# Shaping a nanobody interface against a chloride intracellular channel

## The target and its site

The target was a chloride intracellular channel protein from Blattodea, the order of cockroaches and termites. The sequence used may represent just one domain of it.

Target sequence: MGACLECQSVHFLSKIKSLQFQSQLVCLENPPLEFSDAGFQHLPALLHSDGSGGTDRDVLNEIESKYPGGILNPDSKDLGLAENVTKNVYPLFCEYMQNTDISRVLGALQALDNYLSNRESNFLLGSEISLLDCIVLPQLHEIRVVMERVKDTPVPDGLRKLWMYLFHGYQKTLKSTCPNDMEICLAWTQKLGLPASIIKMPEWLPQEHHGTYHSFNIPNLAICPARCPRREQEEELIK

The binder was a nanobody (VHH) of 112 residues, with three variable loops, CDR1, CDR2 and CDR3, carried on a framework. Residues are numbered sequentially along each chain, not by an antibody convention.

Starting nanobody: EVQLVESGGGLVQAGGSLRLSCVASGIVLSDSSLAWYRQPPGNERDWVATIFLEDKYRADSVKGRFTVSRDNAKNTLYLQMNSLEPEDTATYYCWDTENEIWGQGTLVTVSS

Here is the predicted structure of the unmutated complex.
């Protein structure tokens, strides 16, 4: 089972709302009877105990409307701005994965970092996590993993608010929804027709742990002068 | 408003060198990210190099030959092109990654 971002978003929202749920892997070519009986044709799919439910984006809206604890779609003037700065991040990452041009995905990440920098909030629409965060945070986790492990080009440390945003997501149960690094990277190398041997795990990590490792670390942006080619500027500040 | 103006293109023999400039206005280069693209005659625009904060990125086809840099005092992005080949013949464009704005382009012709 590769990474399914829509499924992760549903899982993340469900965790935020403290919902009890059962997960079931579905092969769309041979689905369970409950799936077919409900008339579902797509994933993710949600089936309530009373027989109601939905698929795709409807699942997120169904959870948000039916279980009103925790997250809401806030009535925020910033919603339009937040959607605009986030909507192209994942598509441009996918474009970068298919070629070598990093410029557009970096531009999208910088725009998101600037949006976060212009606010004094932990999340896209305020201090509380929202539905939009449940969509975007899984994308950023995948991006940070794949850019480092498959493209050997980590998300830049200088995007400090973006990294802190991801850190706040990790503190809000995002971690428990994340596939491990190898699961994410194998799905991508398979998608691109590349050998799994290009996947670069940390040198310090023993090989027997490669199949279970998660990247949850946030760069130490203030105190890494010995490993950074940009060390001359920090040495000047010490003067 | 953001504006990007490229210069420094011209005719050069294979094996030669050339330095392109992109003067930016309306942005501060030390806080920004700019890229070089090129469009060979009759072909689509190809990415060449990007400078993003303190990080530099280059297409594989120009690794070891092209270097991107900037001069913050002049608000200018540079592309130093060494060991030029006829395949490097193209119109070179400066691109602002955040504002998605192109310059007008400067033509580089590499003769054999």
């Amino acid at each position: 089972m590769g990474a399914c971002l829509e499924c992760q978003s549903v899982h993340f929202l469900s965790k935020i709302k403290s919902l009890q749920f059962q997960s079931q892997l579905v092969c769309l070519e041979n689905p369970p009877l409950e799936f077919s009986d409900a008339g579902f044709q797509h994933l993710p799919a949600l089936l309530h105990s009373d027989g109601s439910g939905g698929t795709d984006r409807d699942v997120l809206n169904e959870i948000e409307s039916k279980y009103p604890g925790g997250i809401l779609n806030p009535d925020s003037k910033d919603l339009g701005l937040a959607e605009n700065v986030t909507k192209n991040v994942y598509p441009l990452f996918c474009e970068y994965m298919q070629n070598t041009d990093i410029s557009r995905v970096l531009g999208a990440l910088q725009a998101l970092d600037n949006y976060l920098s212009n606010r004094e909030s932990n999340f896209l629409l305020g201090s509380e996590i929202s539905l939009l965060d449940c969509i975007v945070l899984p994308q950023l986790h995948e991006i940070r993993v794949v850019m480092e492990r498959v493209k050997d080009t980590p998300v830049p440390d200088g995007l400090r608010k973006l990294w802190m945003y991801l850190f706040h997501g990790y503190q809000k149960t995002l971690k428990s929804t994340c596939p491990n690094d190898m699961e994410i990277c194998l799905a991508w190398t398979q998608k691109l027709g590349l050998p799994a041997s290009i996947i670069k795990m940390p040198e310090w990590l023993p090989q027997e742990h490669h199949g279970t490792y998660h990247s949850f670390n946030i760069p130490n942006l203030a105190i890494c002068p010995a490993r950074c080619p940009r060390r001359e500027q920090e040495e000047e500040l010490i003067k | 408003e953001v504006q990007l103006v490229e210069s420094g293109g011209g005719l050069v023999q294979a094996g030669g060198s050339l330095r392109l400039s992109c003067v930016a206005s309306g942005i501060v280069l030390s806080d920004s990210s700019l890229a070089w693209y090129r469009q060979p005659p009759g072909n689509e625009r190809d990415w060449v190099a990007t400078i993003f904060l303190e990080d530099k990125y280059r297409a594989d086809s120009v690794k070891g030959r092209f270097t991107v840099s900037r001069d913050n005092a002049k608000n200018t992005l540079y592309l130093q092109m060494n060991s030029l080949e006829p395949e490097d013949t193209a119109t070179y464009y400066c691109w602002d990654t955040e504002n998605e704005i192109w310059g007008q382009g400067t033509l580089v012709t590499v003769s054999s």

The site on the target combined a helical surface, running from Ile102 to Asn114, with the loop residues Thr100, Asp101, Thr153, Pro156, Gly158 and Leu159. Plausible as they may seem, all the structures and binding effects described here were computed, not measured.

In the starting model, the nanobody's framework residue Tyr37 hydrogen-bonded to target Asp101. Binder Trp47 lay against target Thr100, Asp101 and Ile102 and, like binder Thr50, hydrogen-bonded to target Ser103. CDR2 covered a largely nonpolar patch around target Leu106, while CDR1 and CDR3 met the helix.

Each trial applied one or two swaps to the best design so far, called the parent sequence, and was judged against it.

## The CDR2 face and its neighbors

Trial 1 made the CDR2 swap F52Y, and predicted binding was much weaker. Binder Phe52 had rested against target Leu106, Gln110, Pro156 and Leu159, whereas the variant could not be placed on the target with confidence. Tyrosine differs only by a hydroxyl, which needs room and a hydrogen-bonding partner. In this parent sequence it may not have found them, although no reliable model was available to show this.

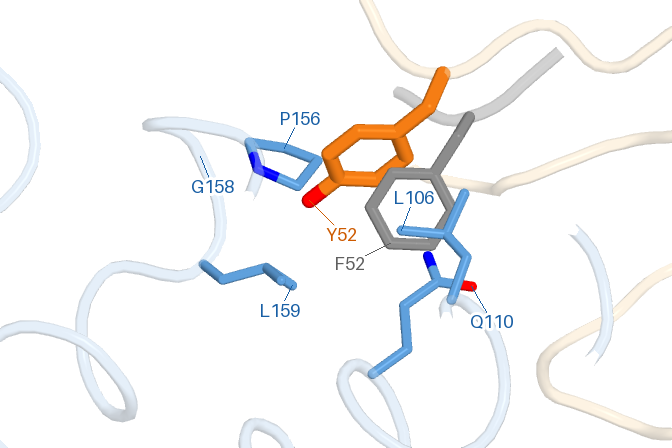
The F52Y swap near target Leu106, Gln110, Pro156 and Leu159, with the old side chain in gray, the new one in orange and target residues in blue. Each close-up shows one of several predicted models, with close polar atoms joined by dashes; only those that persist from model to model count as bonds in the text.

Trial 2 combined D31H in CDR1 with Y57L in CDR2, a pair strongly disfavored by the calculation. Binder Asp31 had made a backbone hydrogen bond to target Gln110, and binder Tyr57 had covered target Ile102, Leu106 and Thr153. No dependable binding arrangement emerged for the variant. Leucine is hydrophobic but lacks the reach and flat face of an aromatic ring, so it may have covered that patch poorly. The histidine could also have contributed.

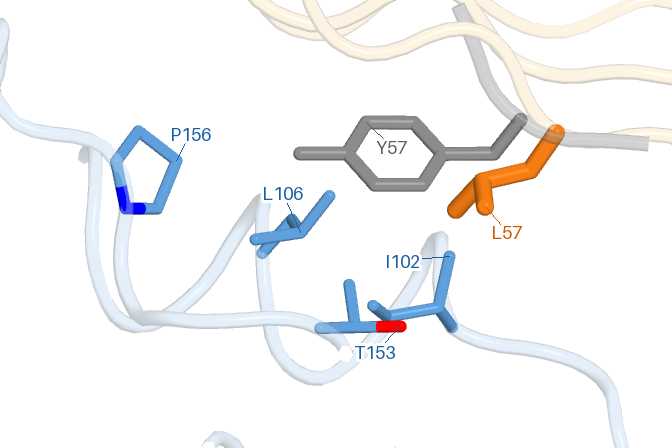
The Y57L swap beside target Ile102, Leu106, Thr153 and Pro156.

In trial 3, F52M and E54V were introduced into CDR2, and predicted affinity decreased. Binder Glu54 had no persistent contact with the target, while Phe52 sat in the middle of the nonpolar patch. Flexible methionine might fill that space less well than a rigid ring, and valine might have altered the loop's shape. The variant's position on the target was too uncertain to distinguish these possibilities.

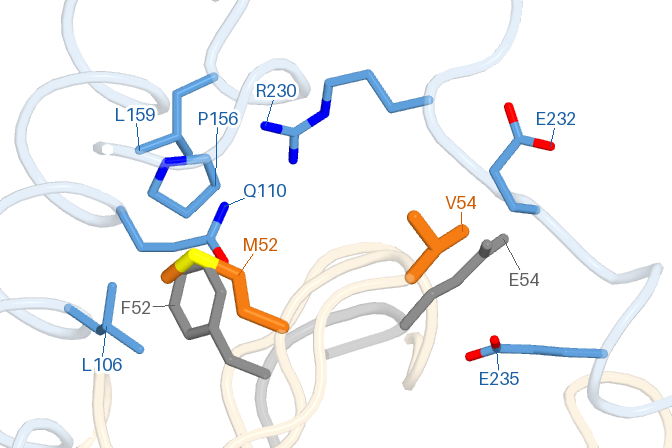
The F52M and E54V swaps, with target residues including Leu106, Gln110, Pro156 and Leu159.

Trial 4 paired T50S with Y57L, both in CDR2, and predicted affinity fell sharply. Serine retained the hydroxyl with which binder Thr50 could bond to target Ser103, but lacked its methyl group. Once again the complex could not be modelled reliably. The leucine shared with trial 2 cast suspicion on the loss of Tyr57, though neither trial tested that swap alone.

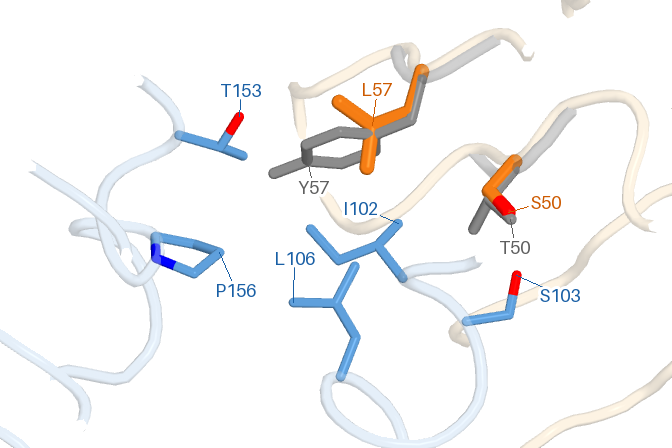
The T50S and Y57L variant laid onto the parent sequence's pose, near target Ile102, Ser103, Leu106 and Thr153.

Trial 5 introduced S33T in CDR1 and L53Y in CDR2, leaving predicted binding essentially unchanged. Binder Ser33 had only brushed target Gln110, whereas threonine made backbone and side-chain hydrogen bonds with it and reached target Leu106. Binder Leu53 had lain against target Gly158, but tyrosine merely grazed Gly158 and Gln110. Elsewhere, binder Trp47 lost contact with target Ile102, and binder Phe52 with Leu106. The gains and losses may have cancelled, and the parent sequence was retained.

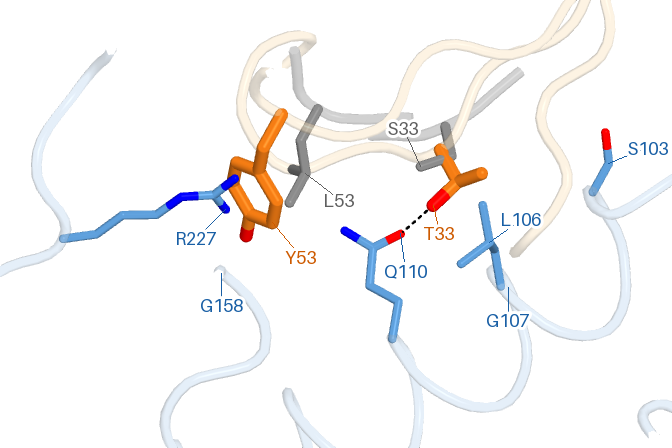
The S33T and L53Y swaps, with target residues including Leu106, Gln110 and Gly158.

With E54Q and Y57T in trial 6, predicted binding was far weaker, and no convincing complex was obtained. The first swap removed a CDR2 charge that had no steady partner on the target. The second put a short, polar side chain where a ring had spanned target Ile102, Leu106 and Thr153. Together with trials 2 and 4, this suggested that binder position 57 needed a large side chain.

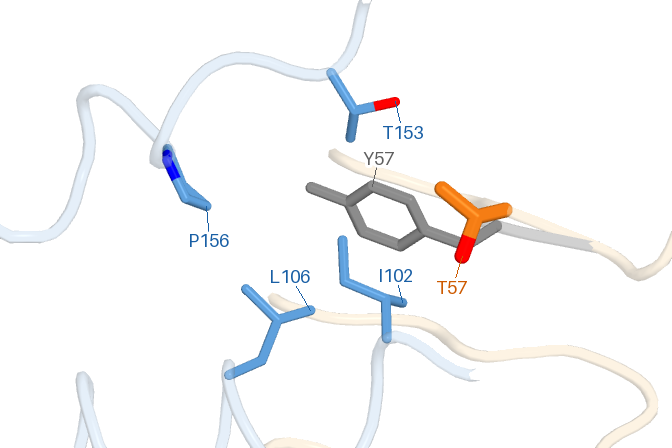
The Y57T swap, with the variant laid onto the parent sequence's pose beside target Ile102, Leu106, Thr153 and Pro156.

## Side chains facing the helix

Trial 7 joined A35Y in CDR1 to T97N in CDR3, and the calculation strongly disfavored the result. Both binder positions faced target Ser103, with Ala35 just reaching it and Thr97 resting against it. The variant had no well-defined placement. A tyrosine in the space of an alanine could have crowded the helix, and asparagine could have brought an unsatisfied polar group into the interface, but their effects were not separated.

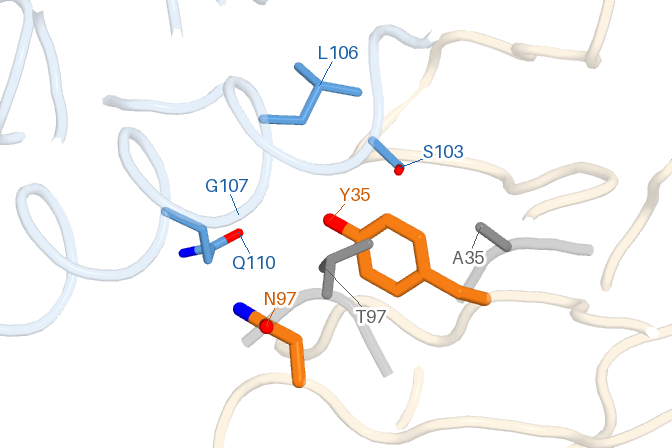
The A35Y and T97N swaps opposite target Ser103, Leu106, Gly107 and Gln110.

Trial 8 tested S33R with F52L, and predicted affinity decreased greatly. A long, charged arginine replaced the small binder serine near target Gln110, while leucine replaced the ring lying on target Leu106, Pro156 and Leu159. Either crowding or poorer nonpolar coverage might have been responsible, since no trustworthy model of the complex was available.

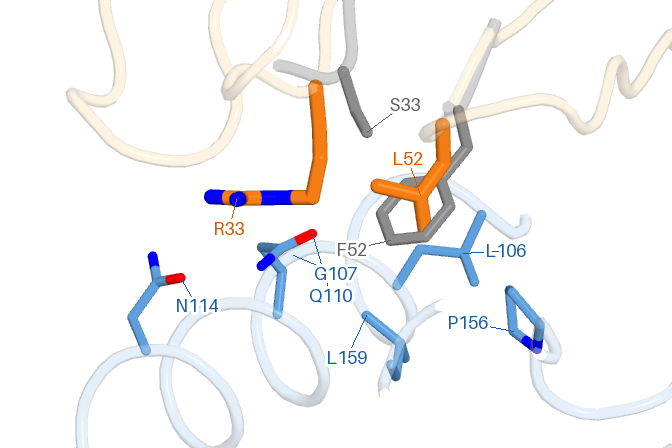
The S33R and F52L swaps, with target residues including Leu106, Gln110, Pro156 and Leu159.

Trial 9 made two CDR3 swaps, W95Y and T97A, which were favored by the calculation. Neither tryptophan nor tyrosine at binder position 95 touched the target consistently, and Ala97 kept the contact that threonine had made with target Ser103. The differences appeared nearby. Binder Ser33 gained a backbone hydrogen bond to target Gln110 and binder Glu98 settled against that same residue, although binder Trp47 lost target Ile102. Smaller side chains may have let the nanobody sit more comfortably on the helix. Both swaps were carried forward into the new parent sequence.

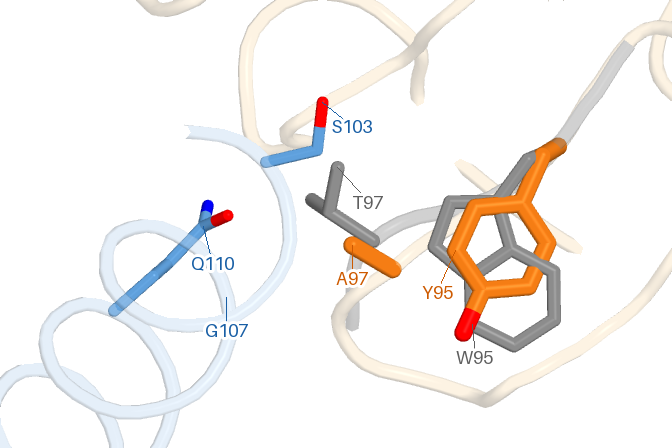
The W95Y and T97A swaps near target Ser103, Gly107 and Gln110.

In trial 10, Y57W and A97L gave weaker predicted binding. Binder Trp57 kept the tyrosine's contacts and added target Pro156, while binder Leu97 extended from target Ser103 to Leu106. Binder Ser33 also gained a hydrogen bond to target Gln110, and binder Thr50 reached target Ile102. These added contacts did not explain the outcome. One or both larger residues may have introduced strain, since touching more of a target need not mean fitting it better.

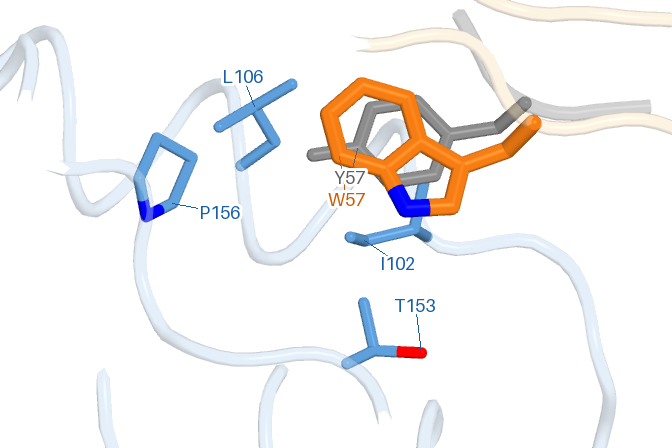
The Y57W swap beside target Ile102, Leu106, Thr153 and Pro156.

Trial 11 made the single CDR3 swap E98L, and predicted affinity increased greatly. Binder Glu98 had lain against target Gln110 and Ala111 and hydrogen-bonded to Asn114. Leucine kept the packing and gave up the hydrogen bond. A carboxylate pays heavily for leaving water, and bonding to a neutral amide may not have repaid that cost. Leucine could cover the alanine and the nonpolar part of the glutamine without such a penalty. The predicted gain belonged to this swap alone, and Leu98 joined the parent sequence.

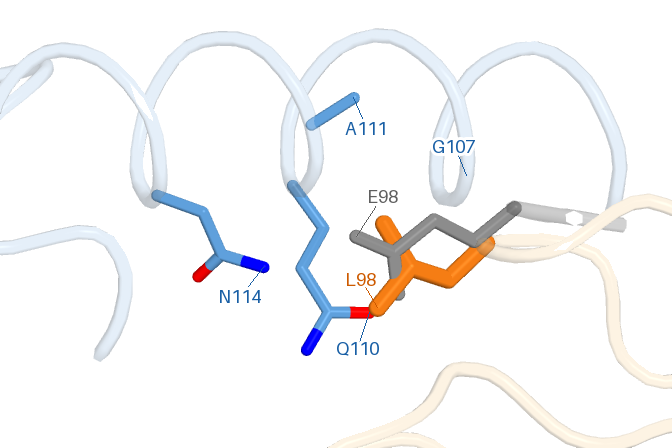
The E98L swap opposite target Gly107, Gln110, Ala111 and Asn114.

Trial 12 examined Y95M alone, with no appreciable change in predicted affinity. Binder Tyr95 had by now come within grazing distance of target Arg104, and methionine instead brushed target Ser103. Such marginal contacts suggested that this position did not need an aromatic ring. The parent sequence kept its tyrosine.

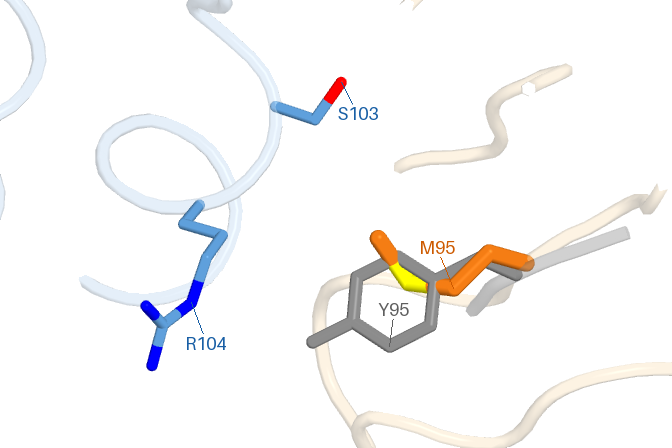
The Y95M swap near target Ser103 and Arg104.

## The rim around Gln110 and Gly158

Trial 13 combined S32D in CDR1 with L53Q in CDR2, and predicted binding was stronger. Binder Asp32, like serine, only skimmed target Gln110, and binder Gln53 lay against target Gly158 as leucine had. Elsewhere, binder Tyr37 gained a hydrogen bond to target Ser103, and binder Phe52 extended its contact to Gly158. The more polar residues may have suited the water-exposed rim and allowed a small adjustment of the interface. Neither could be credited separately, and both entered the parent sequence.

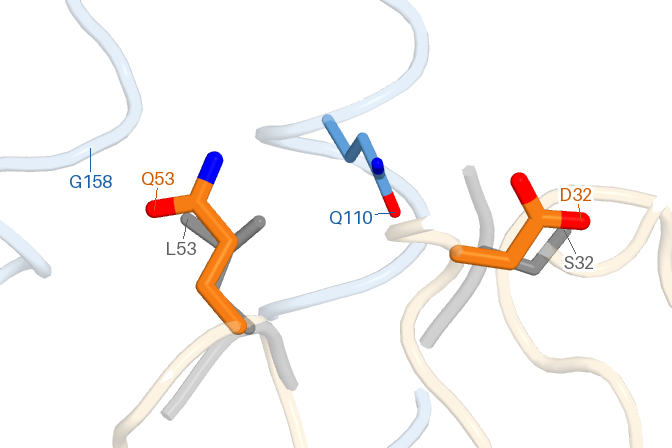
The S32D and L53Q swaps near target Gln110 and Gly158.

Trial 14 brought V28D together with F52Y, and the calculation was indifferent to the pair. Binder position 28, in CDR1, made no lasting target contact as either residue. Binder Tyr52 lost target Leu106 but stayed against Gln110, Pro156, Gly158 and Leu159, and hydrogen-bonded to the backbone of Gly158. The swap so strongly disfavored in trial 1 was therefore tolerated here, perhaps because the other changes had let its hydroxyl find a partner. The parent sequence stayed as it was.

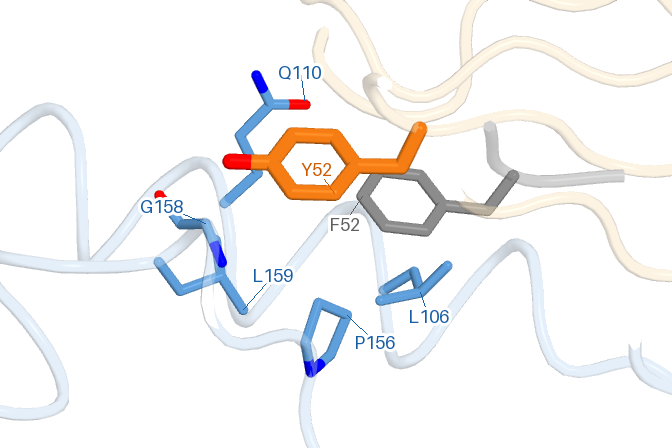
The F52Y swap among target Leu106, Gln110, Pro156, Gly158 and Leu159.

In trial 15, the CDR1 swaps S30E and D32N left predicted affinity about the same. Binder position 30 had no regular contact before or after, and Asn32 brushed target Gln110 just as aspartate had. Moving a negative charge along this edge seemed to matter little, and neither swap was kept.

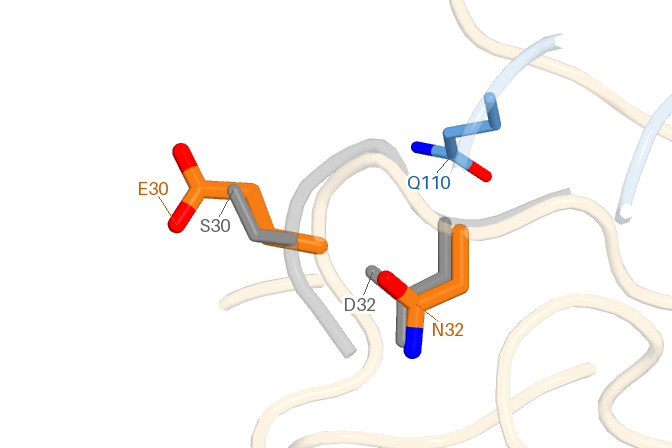
The S30E and D32N swaps, shown with target Gln110.

Trial 16 paired D31L with Y95W, which restored the original tryptophan, and predicted affinity decreased. Binder Leu31 preserved the hydrogen bond to target Gln110, as a backbone interaction can when a side chain changes. Binder Trp95 now pressed against target Ser103 and Arg104. Meanwhile, binder Tyr37 lost its bond to Ser103, and binder Thr50 and Phe52 lost their contacts with target Ile102 and Gly158, respectively. The bulky ring may have displaced its neighbors, consistent with trial 9, although a cost from Leu31 could not be excluded. The pair was discarded.

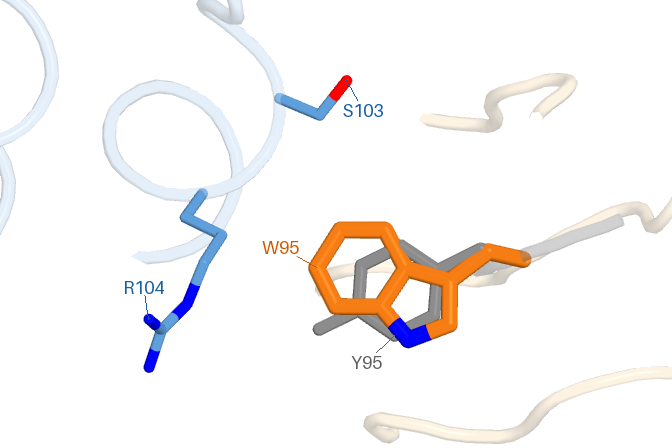
The Y95W swap beside target Ser103 and Arg104.

Trial 17 combined D32N with D55S in CDR2, and predicted binding was comparable to that of the parent sequence. Binder Asn32 again skimmed target Gln110. Binder Ser55 gave up the aspartate's faint contact with target Pro156, and binder Phe52 slipped off target Gly158. Neither negative charge appeared essential, but the swaps offered no predicted advantage and were not adopted.

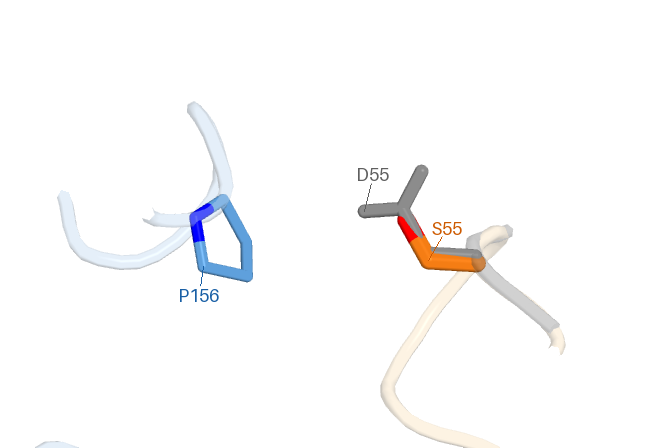
The D55S swap near target Pro156.

## The interface as a whole

The best design overall was the one from trial 13, carrying S32D, L53Q, W95Y, T97A and E98L. Its predicted binding was much stronger than that of the starting nanobody, and its interface was modelled with confidence.

Final nanobody: EVQLVESGGGLVQAGGSLRLSCVASGIVLSDDSLAWYRQPPGNERDWVATIFQEDKYRADSVKGRFTVSRDNAKNTLYLQMNSLEPEDTATYYCYDALNEIWGQGTLVTVSS

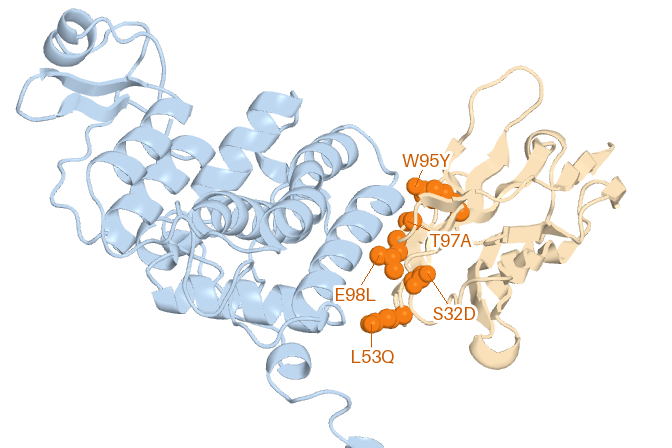
The whole final complex, with the target in pale blue, the binder in pale orange and the side chains that differ from the start as orange spheres.

For this target, the predictions favored aromatic coverage of the nonpolar patch, with binder Phe52 against target Leu106, Pro156 and Leu159, and binder Tyr57 against target Ile102, Leu106 and Thr153. Binder Tyr37, Trp47 and Thr50 supplied hydrogen bonds around target Asp101 and Ser103, though only Thr50 was ever varied. Binder Asp31 and Ser33 held target Gln110, largely through backbone hydrogen bonds.

Along the helix, the clearest predicted preference was for nonpolar leucine over charged glutamate at binder position 98, opposite target Gln110 and Ala111. The calculations also favored a small alanine at binder position 97 together with something less bulky than tryptophan at 95, and polar residues at rim positions 32 and 53.

The changes to avoid, by these predictions, were loss of the ring at binder position 52 or 57 and much greater bulk against the helix, although that evidence came from paired swaps. Tyrosine at position 52 depended on the surrounding sequence, and extra contacts alone were no guarantee of stronger predicted binding.